# Shaping a nanobody against a PTS EIIB domain

How can a binder cover greasy side chains without stranding the polar groups among them? This site, on a PTS EIIB type-3 domain-containing protein from the Terrabacteria group, posed that problem. Its helices and loops placed leucine, methionine and proline beside exposed backbone and positive charges.

Target sequence: MNILLVCAAGLSTSLLVNKMKASLTEEQKGWRIEAHPIAETADFINDFDVILLGPQVGHKLNAVKKDFESYNKPIAVINPVDYGMGRGKEVVEFAAKLYREQ

Starting nanobody: QVQLVESGGGSVQAGGSLRLSCAASGKGIRVIRFGWFRQAPGKEREGVAALFADDGIRYYADSVKGRFTVSLDNAKNTVYLQMNSLKPEDTALYYCAAEVLDEGDTDPENSTDYWGQGTQVTVSA

Folding the sequences together gives this model.
């Protein structure tokens, strides 16, 4: 499963991605986790299964859902405290749940 | 070795206020993030608020936004949670968490997470 984080560029996002990768289990080996600027979503969305917005761009959720609804991929905002505390395992679990329940 | 000690919990009527404190102790450490979490009986632990110490950016759960404020006293290595307009659904055991680096270490991947023992908050209808 491939997870795309879209956000404003910044250190907080890079740290979260690293913690997410470090939390991956043997069953999740080979999962891709990448962060890209929200403006580049169209360039990457085809390569990913789940789209997560950082809380700083969370107000754009409805616009992003509308723009990419034809892709039939789950799009949601990361829990602000999980993002703020760098809780990589919890964000991976959130993405996995979204994918299973679509 | 870092210890986190919460205080300020207690019982209050709905609409009331409480202020939680969490003091981080240890030699040669720098706290880079503080967080408040809570767990009600029979429920999963949830994040309440977080603060990034270097830039002061604060994060809140939607359920507490506008009512709770997280703040930091760097001189005391102490984080606070001001809880206003309390509701019965805020009843929980509240935990402090901190992400800590050794003093002088600039690589955040070398950080360690610490948790407090928790302090009880009870809000009566």
């Amino acid at each position: 499963m491939n997870i795309l984080l879209v956000c404003a560029a910044g250190l907080s996002t890079s740290l979260l991605v690293n913690k997410m990768k470090a939390s991956l289990t043997e069953e999740q080996k080979g999962w891709r986790i990448e962060a890209h600027p929200i403006a580049e979503t169209a360039d990457f969305i085809n390569d990913f299964d789940v789209i997560l917005l950082g809380p700083q761009v969370g107000h754009k959720l409805n616009a992003v859902k509308k723009d990419f609804e034809s892709y039939n991929k789950p799009i949601a905002v990361i829990n602000p405290v999980d993002y703020g505390m760098g809780r990589g395992k919890e964000v991976v679990e959130f993405a996995a749940k979204l994918y299973r329940e679509q | 070795q870092v210890q986190l000690v919460e205080s300020g919990g207690g019982s209050v009527q709905a609409g009331g206020s409480l202020r939680l404190s969490c003091a981080a102790s240890g030699k040669g450490i720098r706290v880079i993030r503080f967080g408040w979490f809570r767990q009600a009986p029979g429920k999963e632990r949830e994040g309440v608020a977080a603060l990034f110490a270097d830039d002061g950016i604060r994060y809140y759960a939607d359920s507490v936004k506008g009512r709770f404020t997280v703040s930091l006293d760097n001189a005391k290595n102490t984080v606070y949670l001001q809880m206003n307009s309390l509701k019965p659904e805020d009843t929980a055991l509240y935990y402090c968490a901190a992400e800590v680096l050794d003093e002088g270490d600039t690589d955040p991947e070398n950080s360690t997470d610490y948790w407090g023992q928790g302090t009880q908050v009870t809000v009566s209808a």

Numbering ran sequentially along each chain, without an antibody scheme, and every edit was in the binder. All structures and binding outcomes were computed, and none was measured.

## CDR1 and its neighbours

The first variant was R33L+G35V+E99L. Binder Arg33 had hydrogen-bonded to the backbone of target Gly84 and rested on Met85, which binder Gly35 grazed. Glu99, in CDR3, had formed a salt bridge with target Lys19. Once these edits were made, the binder was predicted to grip more loosely than the starting design. No reliable pose emerged. Hydrocarbon side chains could supply neither polar interaction, a plausible cost.

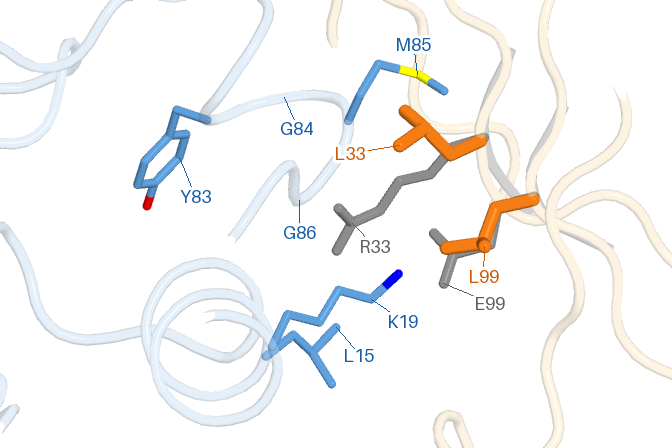
R33L and E99L overlaid on the earlier pose near target Lys19, Gly84 and Met85, with old side chains gray, new ones orange and target residues blue. Here and below, any dashes link polar atoms that lie close in one sampled model; only those that persist from model to model count as bonds in the text.

R33W+E99W+E109L replaced the same arginine and glutamate, along with Glu109, which had hydrogen-bonded to target Asn18. The computed verdict for binding was impairment. The complex could not be placed with confidence, perhaps because bulky rings and a leucine were poor substitutes for charged groups.

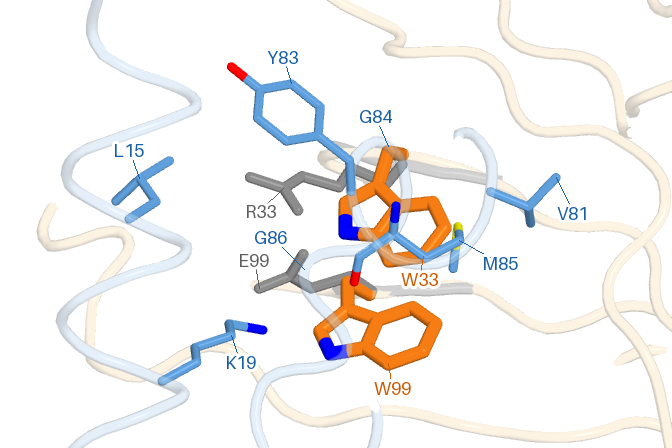
R33W and E99W overlaid on the earlier pose near target Leu15, Lys19 and Met85.

R33T+P108S+S111N changed Arg33 again, together with Pro108, which had lain against target Leu15, and Ser111, which had brushed Lys19. The edits seemed to diminish predicted affinity. The pose was uncertain, and losing either the arginine's reach or the proline's rigidity could have mattered.

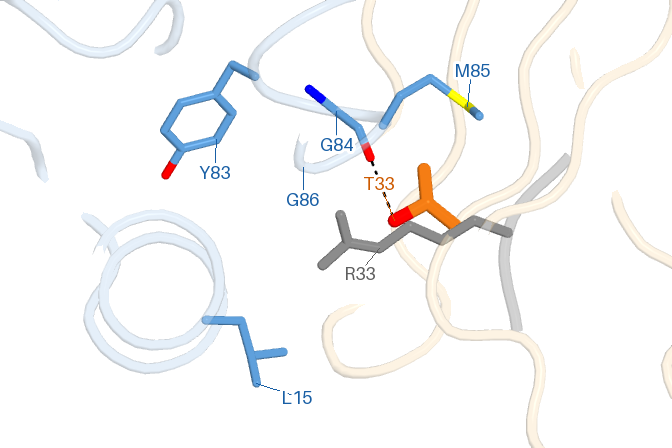
R33T beside target Leu15, Gly84 and Met85.

In F34Y+Y59H, the old Phe34 had hardly met target Met85, whereas Tyr59, in CDR2, had covered target Pro55, Pro80, Tyr83 and Gly84. The modelled grip was looser than that of the starting design, with no dependable pose. A smaller, more polar ring may have covered that patch poorly, although F34Y could also have been responsible.

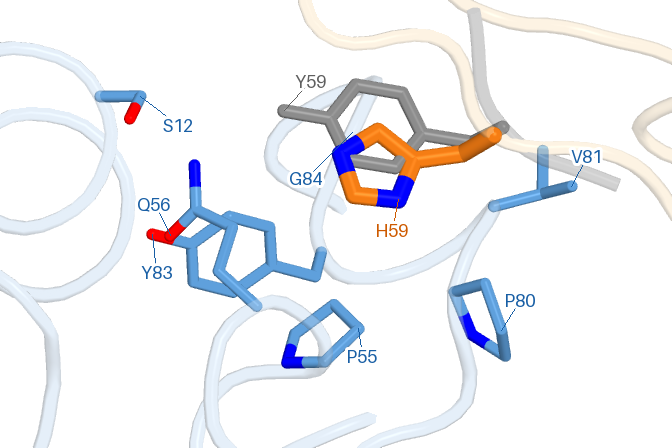
Y59H among target Pro55, Pro80, Tyr83 and Gly84.

R33N+F34L replaced Arg33, the partner of the target's Gly84 backbone, and Phe34, at the fringe of Met85. The predicted verdict was impairment, and the binding geometry remained unresolved. Position 34 usually faces a nanobody's core, so leucine may have altered the support beneath CDR1.

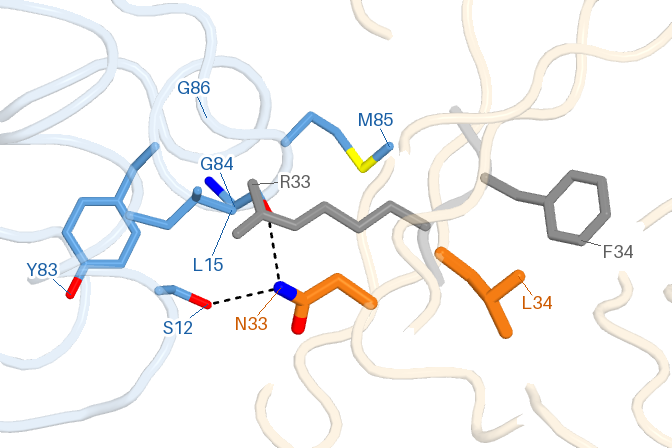
R33N and F34L near target Leu15, Gly84 and Met85.

R33N+D113E paired the same asparagine with an edit to Asp113, which had only skimmed target Lys19. This pair seemed to enhance predicted affinity and became the best design so far. Asn33 lay against target Met85 and hydrogen-bonded to its backbone. Glu113 formed a salt bridge with target Arg87, despite approaching the like-charged Glu90. Binder Ala50 also gained contact with target Val81, Glu109 packed against Asn18, and Ser111 made a backbone hydrogen bond to Lys19. Glutamate's extra reach plausibly helped, but neither edit was tested alone.

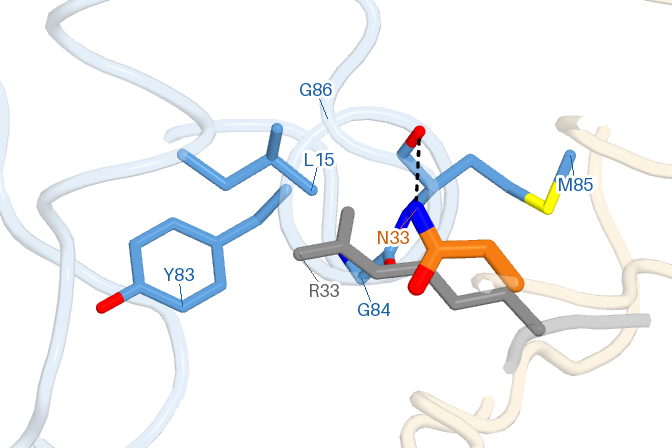
R33N beside target Gly84, Met85 and Gly86.

## The edge at target Asn18

E109S shortened a glutamate that had been lying against target Asn18. The binder was then expected to grip more tightly than the best design so far, and the edit was kept. Ser109 only grazed target Leu15, Asn18 and Lys19, so new contacts did not explain the gain. Serine may have avoided the cost of partly burying a charge without a salt bridge.

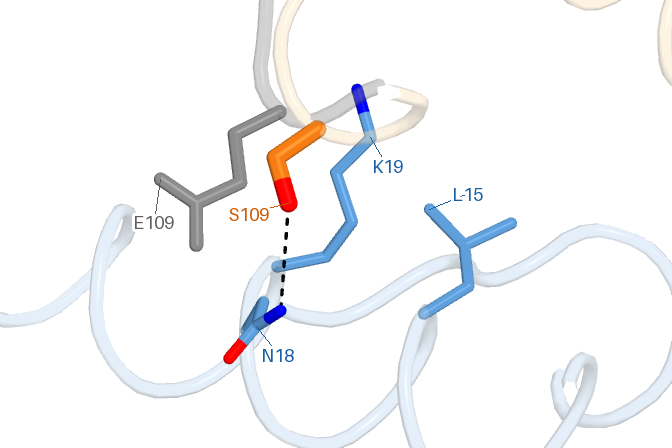
E109S facing target Leu15, Asn18 and Lys19.

## Around target Gly84 and Met85

N33Q added a methylene to the asparagine resting on target Met85. The computed verdict was impairment, and Asn33 stayed. Gln33 still touched Met85 and even hydrogen-bonded to the target's Gly84 backbone. The longer chain may have paid more in strain or lost flexibility than that bond returned.

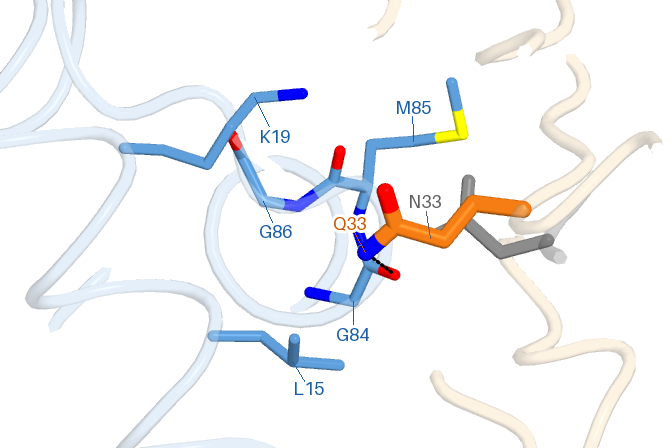
N33Q near target Gly84, Met85 and Gly86.

N33E+F34M+A97W changed three residues near target Met85, which Asn33 had pressed against and Phe34 and Ala97 had scarcely reached. Predicted affinity fell sharply, and no credible pose remained. A carboxylate cannot donate a hydrogen bond to a backbone carbonyl, and tryptophan needs much more room than alanine. Either mismatch could have contributed.

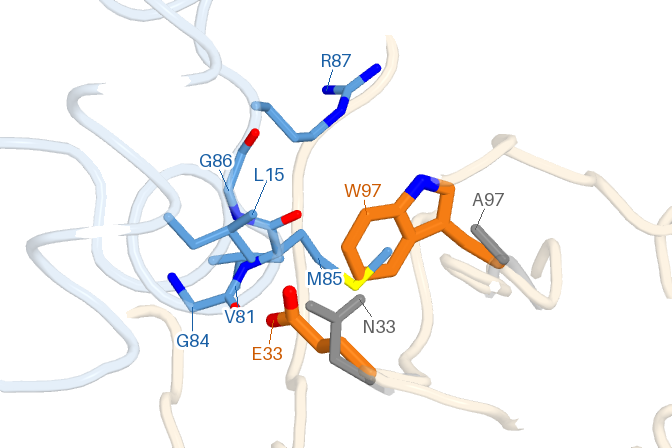
N33E and A97W overlaid on the earlier pose near target Val81, Met85 and Arg87.

N33T+F52L+Y59K touched a wider area. Asn33 had contacted target Met85, and Phe52 had contacted Leu11 and Leu15. Tyr59 had covered its patch around target Pro80 and hydrogen-bonded to Ser12. The modelled grip became far looser, and the binder found no convincing placement. Putting a flexible charge where a ring had covered prolines was a likely liability, though not an isolated one.

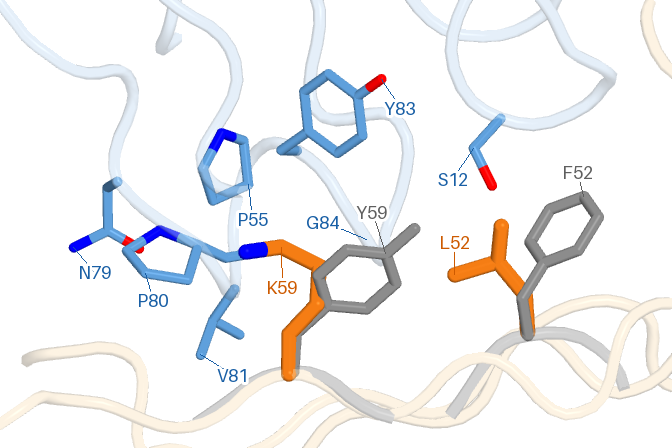
Y59K and F52L overlaid on the earlier pose near target Pro55, Pro80 and Tyr83.

G35I put a branched side chain where glycine had just reached target Met85. The predicted verdict was severe impairment. Ile35 packed against target Gly84 and Met85, but the pose shifted. Binder Ile57 gained target Gln56, while Asn33 lost Met85, Phe37 lost Arg87 and Ala50 lost Val81. The space over glycine had apparently been necessary for the target to seat properly.

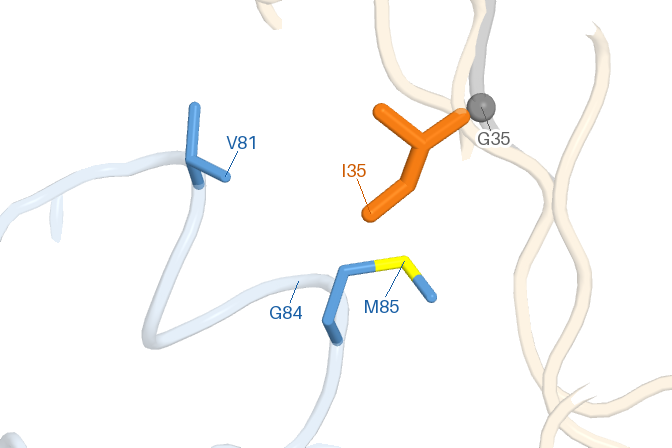
G35I near target Val81, Gly84 and Met85, with the old binder overlaid on the new pose.

Y59V+A98I+S109T replaced Tyr59, with its hydrogen bond to target Ser12 and its broad contact around Pro80. It also changed Ala98, marginally touching target Met85, and Ser109, marginally touching Leu15, Asn18 and Lys19. The combination seemed to diminish predicted affinity greatly and gave no trustworthy pose. Valine probably could not span the tyrosine's patch, and isoleucine may have added crowding.

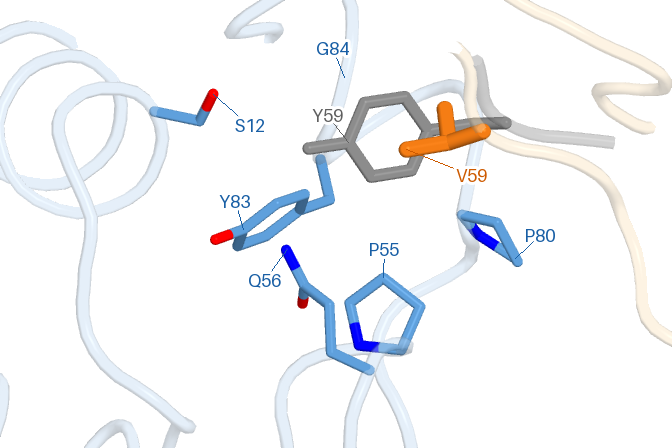
Y59V beside target Pro55, Pro80 and Tyr83.

## CDR2, CDR3 and the target's Leu11–Lys19 helix

In R58T+E99N+S111A, the old Arg58 had made no lasting target contact. Glu99 had formed a salt bridge with target Lys19, and Ser111 had hydrogen-bonded to that lysine through both backbone and side chain. With these edits the predicted grip tightened, and all three were carried forward. Asn99 hydrogen-bonded to the target's Met85 backbone, Ala111 kept the backbone bond to Lys19, and Thr58 stayed clear. Binder Asn33 gained a bond to the target's Gly84 backbone and Ser109 settled against Asn18, while Ala50 lost Val81. Satisfying backbone groups may have been worth more than the lost salt bridge.

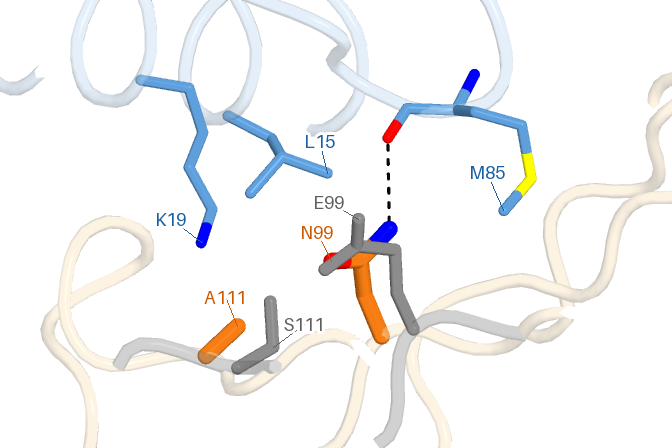
E99N and S111A near target Leu15, Lys19 and Met85.

F52L+D54E+T112Q changed Phe52, which had lain across target Leu11, Ser12 and Leu15, and Asp54, which had touched Leu11. Thr112 had had no regular partner. The computed verdict was improvement, making this the best design so far. Leu52 contacted target Gly84, Glu54 only brushed Leu11, and Gln112 remained unengaged. Binder Ile32 and Pro108 now reached target Leu11 and Asn99 reached Leu15, although Tyr59 lost its bond to Ser12. The smaller residue at 52 may have let its neighbours close in. F52L had also appeared in a much poorer variant, a warning against judging one edit by its group.

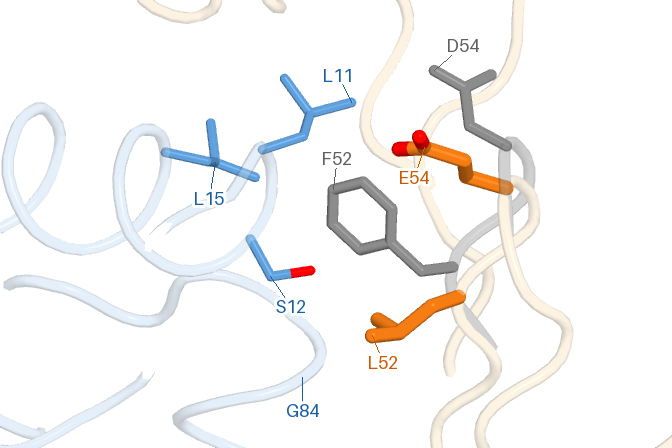
F52L and D54E near target Leu11, Leu15 and Gly84.

I29F+A53P+V100T altered one residue in each CDR, none of which had touched the target consistently. The edits seemed to enhance predicted affinity and were retained. The new residues made no stable contact either, and Ala111 lost its backbone bond to target Lys19. Contacts therefore offered no explanation, though a change in loop shape or stiffness was possible.

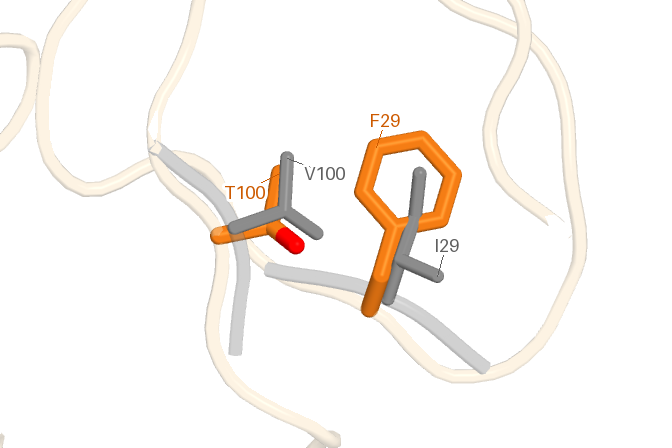
I29F and V100T, with no target residue close enough to be drawn.

## The Pro80 patch and the Met85 and Asn18 contacts

Y59N removed the ring that had covered target Pro55, Pro80, Tyr83 and Gly84 and, by this stage, hydrogen-bonded to Gln56. The binder was predicted to grip more loosely than the best design so far, so tyrosine stayed. Asn59 retained only target Pro80. This single edit suggested that the patch needed a broad aromatic surface, in agreement with the variants containing histidine, lysine or valine there.

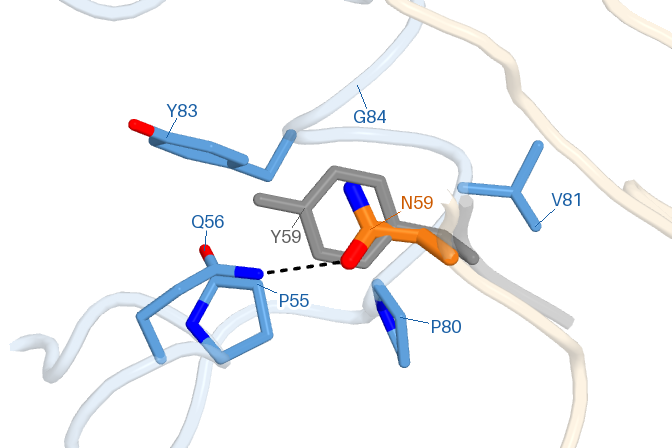
Y59N among target Pro55, Gln56, Pro80 and Tyr83.

G35L+A98I+S109Y enlarged three small residues. Gly35 and Ala98 had lightly touched target Met85, and Ser109 had lightly touched Asn18. The modelled verdict was severe impairment. Leu35 packed against target Met85 and Tyr109 against Asn18, while Ile98 had no persistent contact. Binder Ile32 gained target Leu15, and Glu54 and Asp55 hydrogen-bonded to the target's Leu11 backbone and Gln56, respectively. However, Asn33 lost target Met85, and Phe37 lost Val81 and Arg87. The resemblance to G35I suggested that bulk at 35 had again wedged the centre apart.

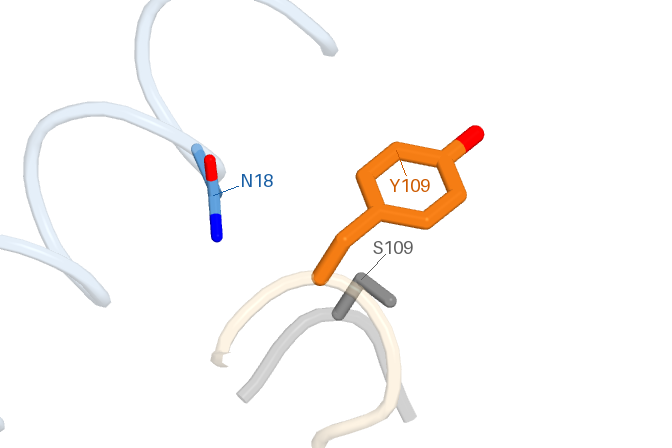
S109Y beside target Asn18.

## What the target wanted

The best design overall carried I29F+R33N+F52L+A53P+D54E+R58T+E99N+V100T+E109S+S111A+T112Q+D113E. It was predicted to bind far better than the start, with a confidently modelled interface.

Final nanobody: QVQLVESGGGSVQAGGSLRLSCAASGKGFRVINFGWFRQAPGKEREGVAALLPEDGITYYADSVKGRFTVSLDNAKNTVYLQMNSLKPEDTALYYCAANTLDEGDTDPSNAQEYWGQGTQVTVSA

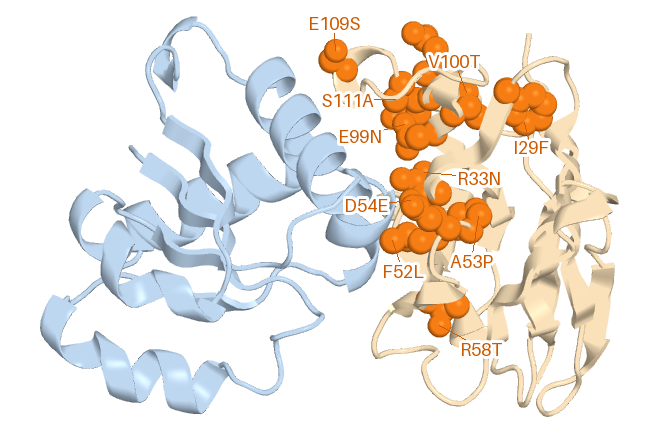
The whole final complex, with the target pale blue, the binder pale orange and side chains that differ from the start as orange spheres.

The predictions favored a close fit around target Gly84 and Met85. Short amides at binder positions 33 and 99 hydrogen-bonded to that backbone, while Phe37, Ala50 and Leu52 supplied nonpolar cover and Gly35 left room. Position 59 favored tyrosine, whose ring spanned target Pro55, Pro80, Tyr83 and Gly84 and which also hydrogen-bonded to Gln56.

Toward the edges, binder Ile32 and Pro108 covered target Leu11, and small serine was preferred to glutamate at 109. Glu113 formed salt bridges with target Lys19 and Arg87. Binder Trp115 also lay against that arginine, although the nearby binder Arg45 left a possible repulsion.

The predictions argued most clearly against bulk at 35, lengthening Asn33 to glutamine and giving up the ring at 59. Large hydrophobes at 33 and 99 also fared poorly, though only in combinations. Extra contacts were no gain in the models when they came at the expense of the central fit.